# Designing a minibinder for a YbhB/YbcL family protein

The target was a bacterial Raf kinase inhibitor-like protein of the YbhB/YbcL family, and the sequence used may represent one domain of it.

Target sequence: MKRALLSSALACGLVAALSGHAAAKDAYLTKPPANFKKVSTLVKLPDFLPGLGTLYVDPKTLPVGPFLGYDKKGALVNVTYMVPLKQLEARKGWDNLGNAVAGAKVDHTDISYNPGHPGVEEPHYHFINWLIPHSEEAARVGGGGEHSGH

The binder was a 66-residue minibinder, whose third helix and nearby loops faced the target.

Starting binder sequence: MPPYDLSEADEREVVAAMRRLGRRYGLPPSEVEERIDRFFSWPPEPLPLDEALSAAAFLVSQRPRR

A model of the two together, with the target as the first chain:
Amino acid sequence: MKRALLSSALACGLVAALSGHAAAKDAYLTKPPANFKKVSTLVKLPDFLPGLGTLYVDPKTLPVGPFLGYDKKGALVNVTYMVPLKQLEARKGWDNLGNAVAGAKVDHTDISYNPGHPGVEEPHYHFINWLIPHSEEAARVGGGGEHSGH
Amino acid sequence: MPPYDLSEADEREVVAAMRRLGRRYGLPPSEVEERIDRFFSWPPEPLPLDEALSAAAFLVSQRPRR
């Protein structure tokens, strides 16, 4: 008696849950999710980093991230992954990266080598998903040279 | 909480560190000088020396945007 009739009720509940989920997915655009910590509380760095903004990360995802970069006005402007070169050479893969910000619309991506810095000391690659046009990067995160804003 | 300002000696230490890292990473000297100028033209928040050194290392580690 506990059979196929309950399956129909679950389908209706699923539609309602999806509607509520869509609304909650955009909160990260102005506020990091609760499980994300400001990077400056984890590493001896200032809050705002020229070129990326104020970074937040879920510590469980270190070193890869995602790192959420906010501008001075508190808007999310980039999502960065810091992928160690040794792990790429070992053919490690990562699944479902950035699920916490799955609704973010990427304008363009930068991929670059980094020899290491405070927080990720080993050689790694930055994969930077910008949510803003390239021409706005300097104005929003304060560290782009005069020429990057052409 | 009292703000930290960089003394002249601390500024010299940050500049020296940026030049050493730039040489280690193979950056042209002109690129290193541009990044030093950017670091010190940043709107002022007082930084303790260890945070200033960390931020400077982060800035010099970034790829050239040319």
């Amino acid at each position: 008696m506990k059979r196929a009739l309950l399956s129909s009720a679950l389908a209706c509940g699923l539609v309602a849950a999806l509607s509520g989920h869509a609304a909650a997915k955009d909160a990260y655009l102005t506020k990091p999710p609760a499980n994300f910590k400001k990077v400056s509380t984890l590493v001896k760095l200032p809050d705002f980093l020229p070129g990326l903004g104020t970074l937040y990360v879920d510590p469980k995802t270190l070193p890869v991230g995602p790192f959420l970069g906010y501008d001075k006005k508190g808007a999310l402007v980039n999502v960065t992954y810091m992928v160690p070169l040794k792990q790429l050479e070992a053919r490690k893969g990562w699944d479902n990266l950035g699920n916490a910000v799955a609704g973010a619309k990427v304008d363009h991506t930068d991929i670059s080598y980094n020899p290491g810095h405070p927080g990720v000391e080993e050689p790694h690659y930055h994969f930077i998903n910008w949510l803003i046009p390239h021409s706005e990067e300097a104005a929003r995160v304060g560290g782009g040279g005069e020429h990057s804003g052409h | 909480m009292p703000p930290y300002d960089l003394s002249e000696a601390d500024e010299r230490e940050v500049v020296a560190a940026m030049r050493r890292l730039g040489r280690r990473y193979g950056l042209p000297p002109s690129e290193v000088e541009e990044r030093i100028d950017r670091f010190f033209s940043w709107p002022p928040e007082p930084l303790p020396l260890d945070e200033a050194l960390s931020a400077a290392a982060f800035l010099v580690s970034q790829r050239p945007r040319r």

The site included a largely nonpolar stretch of the target from Lys44 to Leu52, a neighboring stretch from Ser112 to Pro118, and a polar patch of Asp110, His134 and Glu137. All structures and effects on binding described here came from computer prediction, and none was measured. Each candidate was made from the working design, meaning the best design up to that point, and compared with it. Mutated positions always belong to the binder.

Candidate 1. Binding-wise, the Ser61 to Ile variant was predicted to be severely impaired. Ser61, in helix 3, had hydrogen-bonded to the target's Asn114 and rested against Pro115. With isoleucine, the model could not place the binder reliably. Isoleucine is larger and has no hydroxyl, so crowding or lost hydrogen bonding may have been responsible. The starting sequence remained the working design.

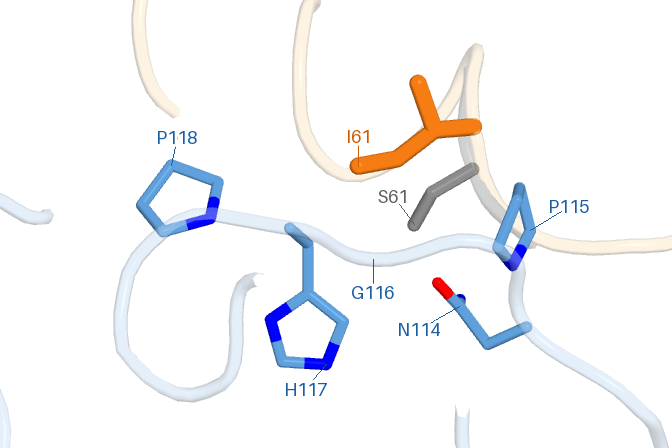
Ser61 to Ile beside the target's Asn114 to Pro118, with the old side chain in gray, the new one in orange and target residues in blue. Dashes in these pictures mark polar contacts in a single prediction; only those that persist from model to model count as bonds in the text.

Candidate 2. Arg38 to Val and Glu51 to Lys together appeared to boost predicted binding. In helix 2, Arg38 had only grazed the target's Gly143, whereas the compact valine settled against it. In helix 3, Glu51 had leaned on the target's Leu45, while lysine just brushed Lys44, Leu45 and Pro46. The binder's Arg65 exchanged its salt bridge with the target's Glu137 for contact with Gly145. These changes did not clearly explain the gain, and neither mutation could be credited alone. Both were carried forward.

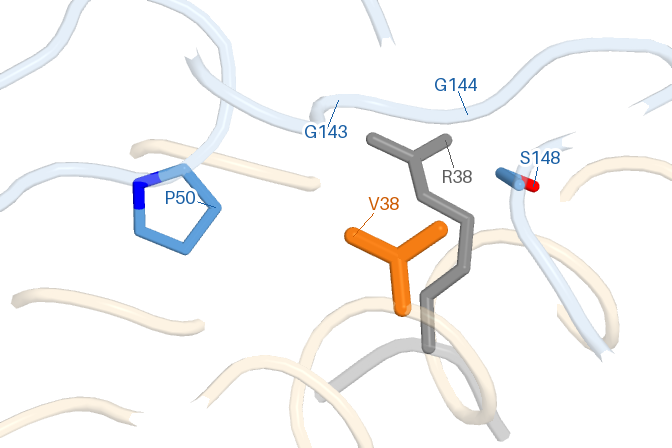
Arg38 to Val with the target's Pro50, Gly143, Gly144 and Ser148.

Candidate 3. With Asp50 to Ile, Gln62 to Tyr and Arg65 to Leu in place, modelled binding was weaker than for the working design. Ile50, in helix 3, still touched the target's Lys44 but could not form aspartate's salt bridge. In the final loop, Tyr62 made far more contact than glutamine had, hydrogen-bonding to the target's Gly51 backbone and reaching Leu52, His126 and Ile128. Leu65 lay against the target's Gly51, Glu137, Ala138 and Val141. However, the binder moved, and its Val38 and Arg63 lost their contacts. New contacts can come at the expense of old ones, and these mutations were dropped.

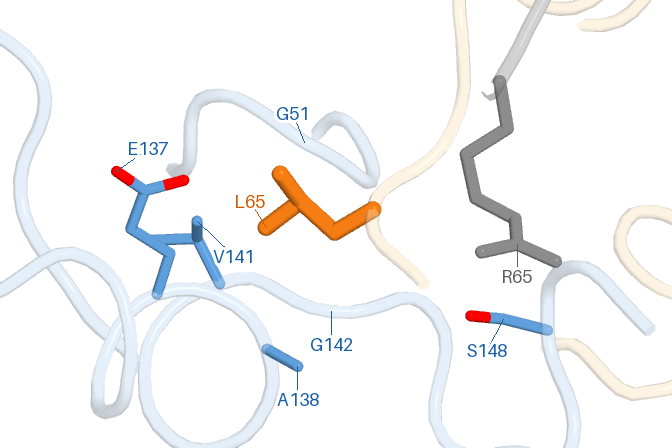
Arg65 to Leu near the target's Gly51, Glu137, Ala138 and Val141, with the old binder laid onto the new pose.

Candidate 4. After Tyr25 to His, Glu45 to Asn and Arg65 to Lys, the predicted affinity was about the same. Histidine preserved helix 1's ring contact with the target's Pro115. In the loop before helix 3, Glu45 had hydrogen-bonded to the backbone of the target's Asp47 while sitting near its negative charge. Asparagine gave up both the attraction and the repulsion, which may have cancelled out. Lys65 found no lasting partner. The working design was unchanged.

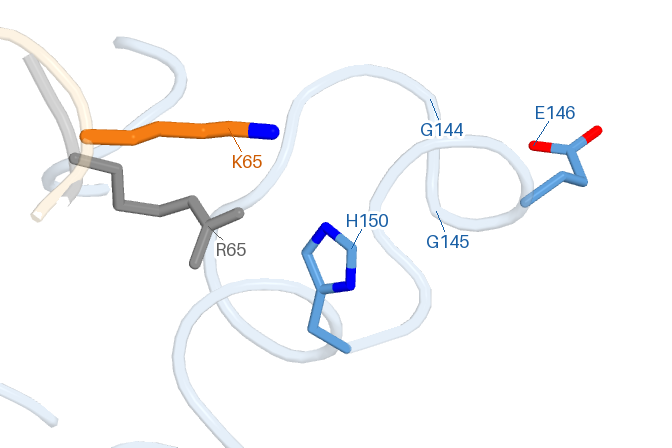
Arg65 to Lys with the target's Gly144, Gly145, Glu146 and His150.

Candidate 5. In the presence of Asp50 to His and Phe58 to Leu, computed binding appeared diminished. His50 stayed against the target's Lys44 without a salt bridge. Phe58, in helix 3, had rested among the target's Leu49, Leu52 and His117, but the smaller leucine no longer reached Leu52. Poorer filling of this hydrophobic pocket was a plausible cause, although the mutations were not separated. Neither was kept.

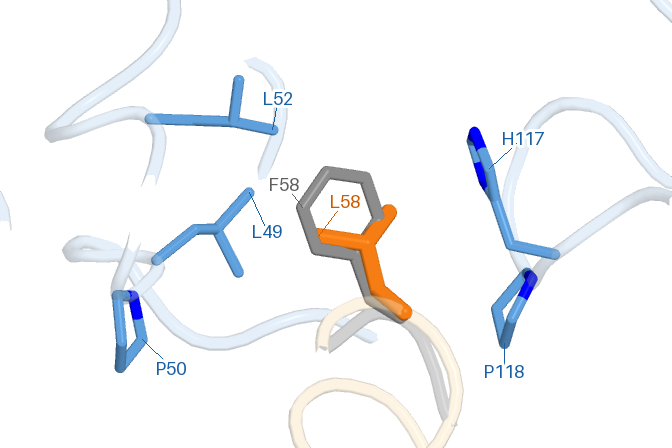
Phe58 to Leu among the target's Leu49, Pro50, Leu52, His117 and Pro118.

Candidate 6. Tyr25 to Leu with Arg63 to His, set against the working design, gave roughly a tie in predicted binding. Leu25 took over the contact with the target's Pro115, and His63, in the final loop, took over the one with Ser112. These contacts apparently required neither an aromatic ring at 25 nor arginine's charge at 63. The working design stood.

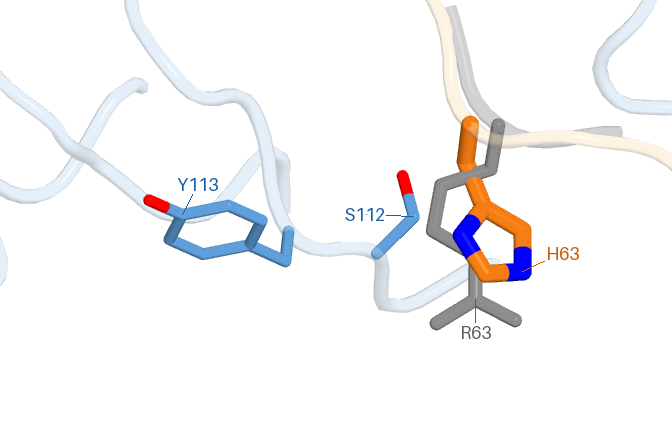
Arg63 to His beside the target's Ser112 and Tyr113.

Candidate 7. The variant carrying Glu34 to Asp, Glu45 to Asp and Gln62 to Ile was essentially unchanged in modelled binding. The shorter acids lost Glu34's faint contact from helix 2 to the target's Gly145 and Glu45's mixed interaction with Asp47. Ile62, like glutamine, only skimmed the target around Asn114 and His126. The binder's Arg65 returned to the target's Glu137. These positions seemed peripheral, and the mutations were not adopted.

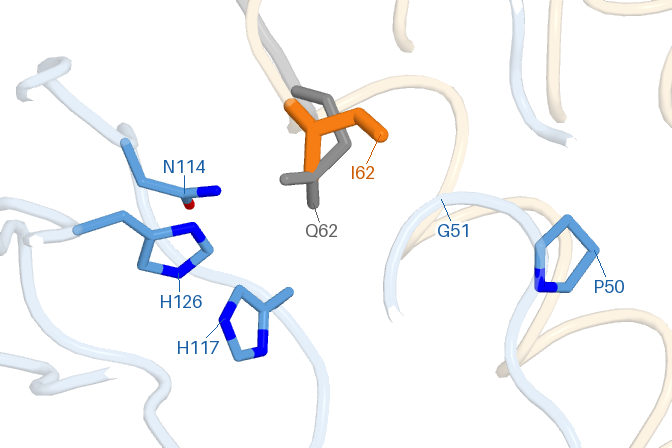
Gln62 to Ile near the target's Pro50, Gly51, Asn114, His117 and His126.

Candidate 8. According to the predictions, Val38 to Gln, Asp50 to Asn and Ala55 to Lys appeared to compromise binding. Gln38 touched the target's Pro50 instead of Gly143, and the uncharged Asn50 lost the salt bridge and most of its contact with Lys44. In helix 3, Lys55 kept alanine's contact with the target's Pro46 and added Pro50. A long, charged side chain may have suited those nonpolar rings poorly, but any of the mutations could have contributed. All were discarded.

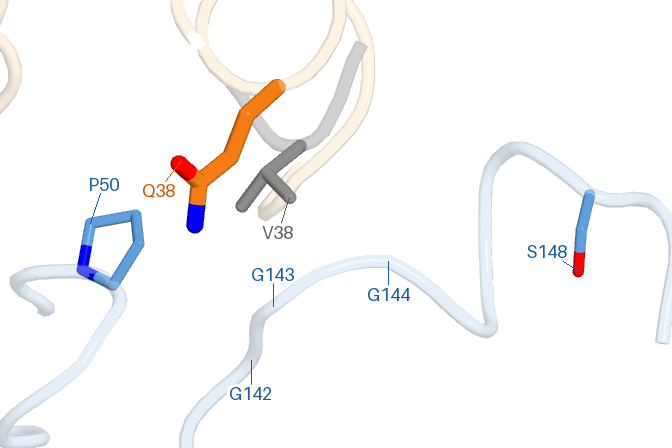
Val38 to Gln with the target's Pro50, Gly142 to Gly144 and Ser148.

Candidate 9. With Asp50 to Phe and Arg63 to Ser, binding was expected to be much weaker than for the working design. The model found no dependable arrangement of the complex, so there were no new contacts to inspect. A bulky ring had replaced the acid paired with the target's Lys44, and a short side chain had replaced the arginine lying against Ser112. Either might have mattered, and neither was retained.

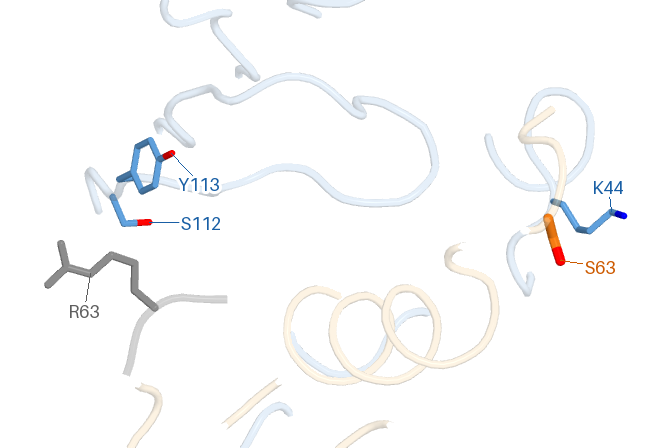
Arg63 to Ser with the target's Lys44, Ser112 and Tyr113, the variant laid onto the earlier design's pose.

Candidate 10. After Leu47 to Met, the predicted affinity was higher. This residue, in the loop before helix 3, lay against the target's Pro46 both before and after. Around it, the binder's Glu45 gained contact with Pro46, Ser61 with Pro115, and Arg65 recovered its salt bridge to Glu137. Methionine is hydrophobic like leucine but unbranched and more flexible, which may have let the binder settle more closely. Met47 joined the working design.

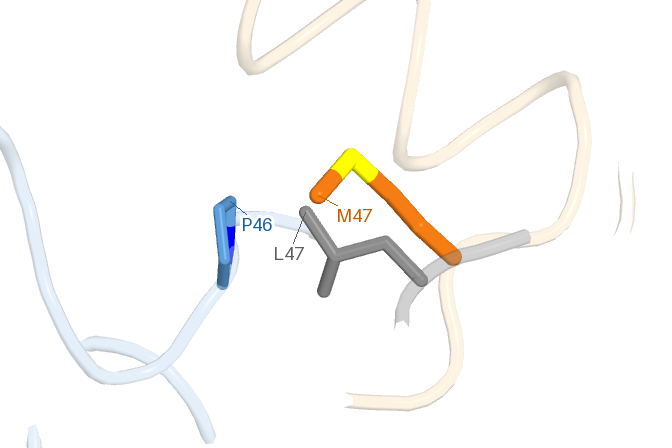
Leu47 to Met against the target's Pro46.

Candidate 11. In the presence of Asp50 to Ser, modelled binding appeared largely unaffected. Serine touched the target's Lys44 without a salt bridge, and the binder's Arg65 also lost its pairing with Glu137. The Lys44 salt bridge therefore seemed dispensable here, which cautioned against blaming its loss alone for the earlier setbacks involving position 50. The working design kept Asp50.

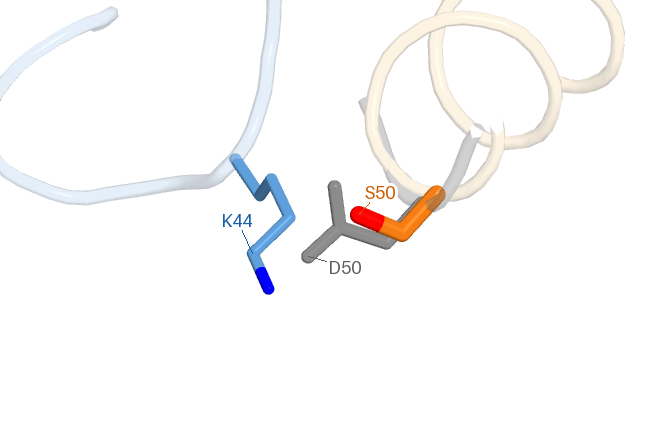
Asp50 to Ser beside the target's Lys44.

Candidate 12. When Ser54 to Asn, Phe58 to Trp and Leu59 to Glu were compared as a set with the working design, the predicted advantage went to the variant. All lay in helix 3. Asn54 preserved serine's hydrogen bond to the target's Lys44 backbone and its contact with Pro118. Trp58 kept phenylalanine's contacts with Leu49, Leu52 and His117 and extended to Leu45 and Met82. Glu59 gave up leucine's contact with the target's Pro50, and the binder's Glu45 moved away from Asp47. Fuller occupation of the pocket was an attractive explanation, though this candidate alone could not establish it. All three were carried forward.

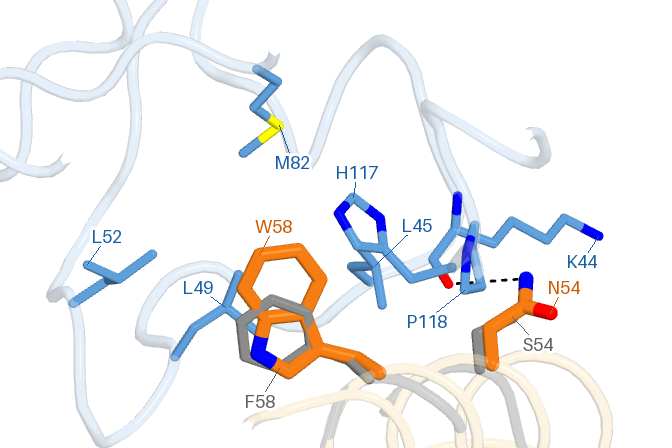
Phe58 to Trp and Ser54 to Asn with the target's Lys44, Leu45, Leu49, Leu52, Met82, His117 and Pro118.

Candidate 13. Binding-wise, the Ala55 to Leu variant was computed to be impaired. Leucine touched the target's Pro46, as alanine had, but the binder's loop residue Trp42 lost Pro46 and Leu49, and Trp58 lost Leu45. New contacts, including a hydrogen bond from Trp58 to the target's Pro50 backbone, evidently did not compensate. The extra bulk probably disturbed the fit of both tryptophans. Ala55 stayed.

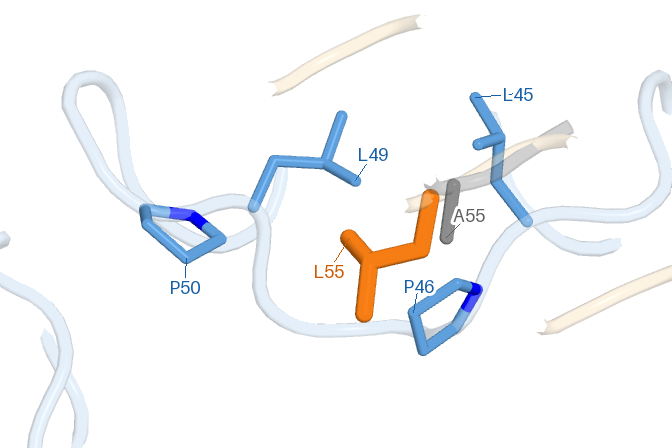
Ala55 to Leu among the target's Leu45, Pro46, Leu49 and Pro50.

Candidate 14. Ser30 to Glu, Ala55 to Leu and Arg63 to Pro appeared to compromise modelled binding. Position 30, in helix 2, had no persistent contact in either form, and Pro63 still touched the target's Ser112. The binder sat differently, and Trp42 and Trp58 lost the same contacts as in candidate 13. That repetition pointed to Leu55 as the likely cause. The mutations were dropped.

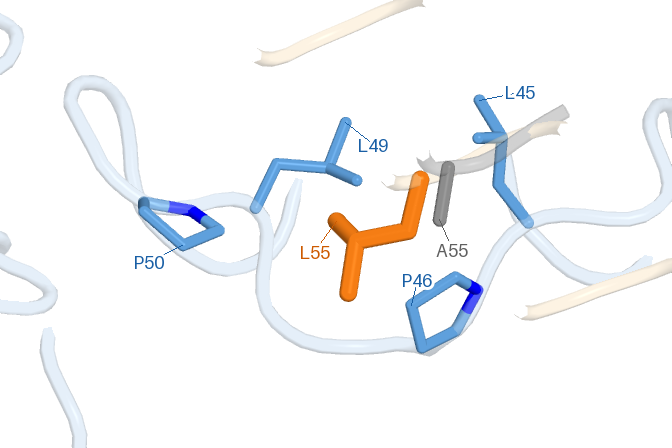
Ala55 to Leu in this candidate, with the target's Leu45, Pro46, Leu49 and Pro50.

Candidate 15. With Trp58 to Phe in place, predicted binding was far weaker than for the working design. Phenylalanine kept most of the pocket contacts but fell short of the target's Met82. The binder shifted, its Trp42 leaving the target's Pro46 and Leu49 and its Arg65 losing a hydrogen bond to His134. This reversal isolated position 58: with Asn54 and Glu59 present, the larger ring seemed to hold the whole interface in register. Trp58 was retained.

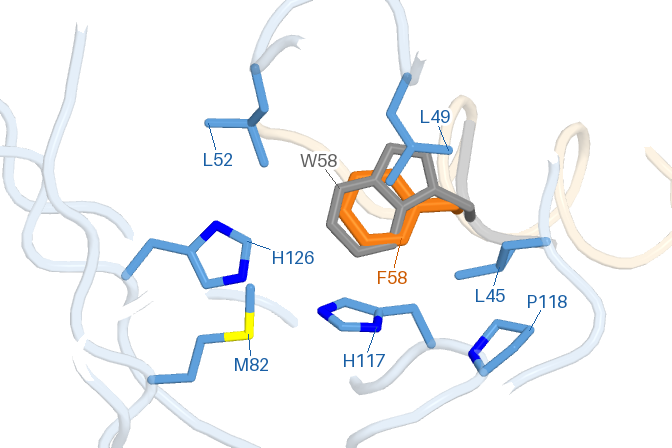
Trp58 to Phe among the target's Leu45, Leu49, Leu52, Met82, His117, Pro118 and His126.

Candidate 16. After Trp42 to Glu, the computed affinity was much lower. Tryptophan had covered the target's Pro46, Leu49 and Pro50, whereas glutamate touched only Gly143. The binder's Trp58 also lost Leu45, and Arg65 lost its bonds to His134 and Glu137. A charged side chain was presumably a poor substitute for a broad ring on this nonpolar surface. Trp42 stayed.

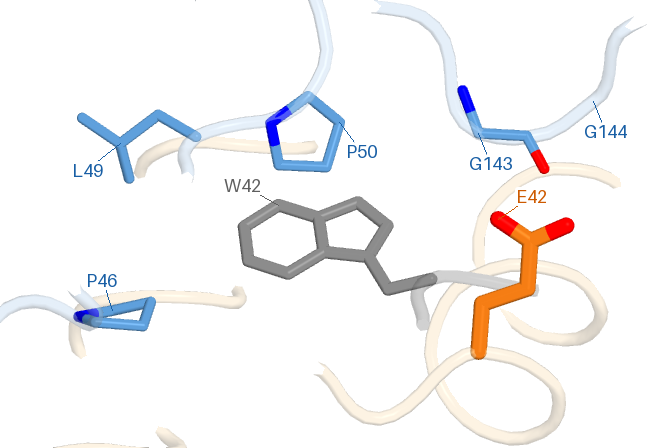
Trp42 to Glu with the target's Pro46, Leu49, Pro50, Gly143 and Gly144.

Candidate 17. In the presence of Asp50 to Glu, Ser61 to Lys and Gln62 to Glu, predicted binding appeared greatly diminished. No reliable placement emerged. Glu50 kept its negative charge, and Gln62 had made only faint contacts, but Lys61 replaced the serine bonded to the target's Asn114. Together with candidate 1, this suggested that position 61 had little room, though the other mutations could not be excluded. None was kept.

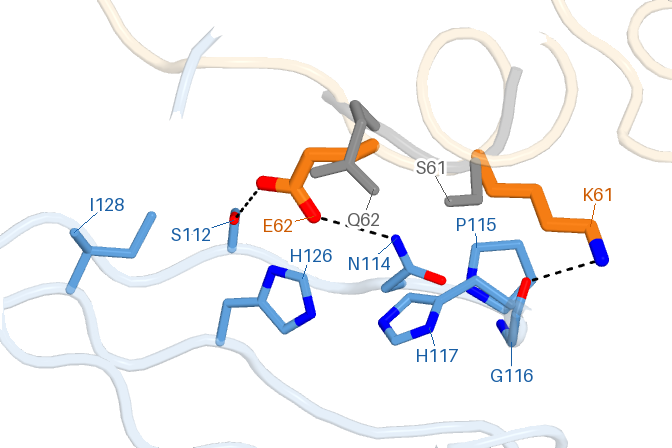
Ser61 to Lys and Gln62 to Glu near the target's Ser112, Asn114 to His117, His126 and Ile128.

Candidate 18. Pro43 to Lys with Asn54 to Glu, set against the working design, left a large predicted advantage to the working design. Lys43 lost the loop proline's contact with the target's Gly143. Glu54 touched the target's Lys44 and Pro118 but no longer hydrogen-bonded to the Lys44 backbone, and the binder's Trp42 lost Leu49. The missing bond, a looser loop or both may have been responsible. The pair was rejected.

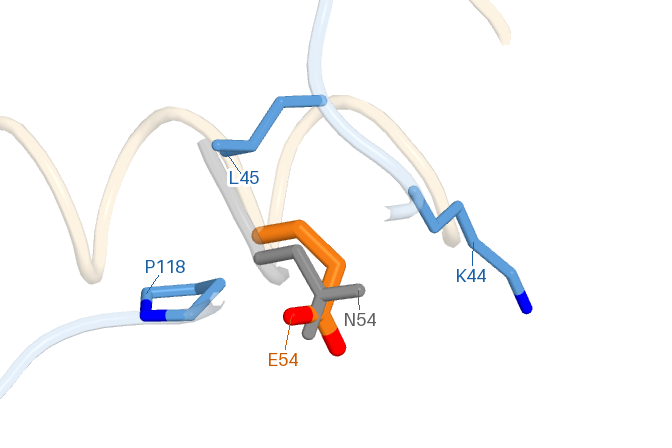
Asn54 to Glu with the target's Lys44, Leu45 and Pro118.

Candidate 19. The variant with Lys51 to Phe and Asn54 to Met was impaired in modelled binding. Phe51 kept lysine's contacts with the target's Leu45 and Pro46 and added Lys44. Met54 touched Lys44 and Pro118, but its side chain could not supply the hydrogen bond. The binder's Trp42 lost Leu49, and Met47 lost Pro46. As in candidate 18, losing the bond at 54 accompanied a setback, though a second mutation again clouded the cause. Neither was adopted.

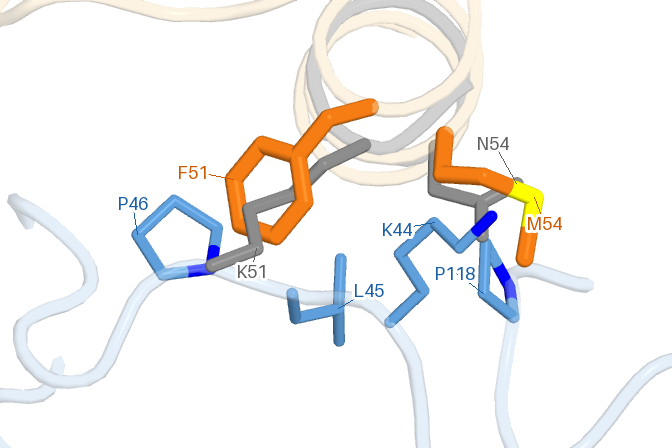
Lys51 to Phe and Asn54 to Met with the target's Lys44, Leu45, Pro46 and Pro118.

The best design overall was candidate 12, which carried Arg38 to Val, Leu47 to Met, Glu51 to Lys, Ser54 to Asn, Phe58 to Trp and Leu59 to Glu. It was predicted to bind far better than the starting design, and its interface was modelled with confidence.

Final binder sequence: MPPYDLSEADEREVVAAMRRLGRRYGLPPSEVEERIDVFFSWPPEPMPLDKALNAAAWEVSQRPRR

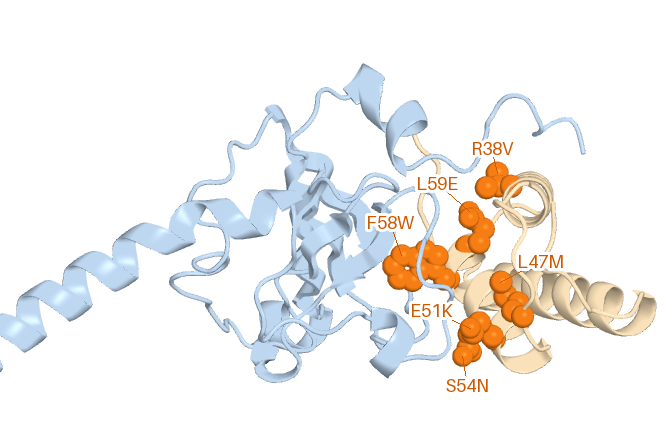
The whole final complex, with the target in pale blue, the binder in pale orange and side chains that differ from the start as orange spheres.

For this target, the predictions favored a hydrophobic core of binder tryptophans: Trp58 filling the pocket of Leu45, Leu49, Leu52, Met82 and His117, and Trp42 covering Pro46, Leu49 and Pro50. Against the target's Pro46, they favored a flexible methionine at binder position 47 and a small alanine at 55. They also favored compact polar side chains at the edges, namely serine at 61 bonding to the target's Asn114 and, less certainly, asparagine or serine at 54 bonding to the Lys44 backbone.

Binder position 50 accepted aspartate or serine, while 25, 45 and 63 tolerated some substitutions. Arg65 paired with the target's Asp110, His134 and Glu137 in the final model, but its contacts varied along the way. The changes that the predictions most clearly disfavored were a smaller ring at 58, an acid at 42, and added bulk at 55 or 61.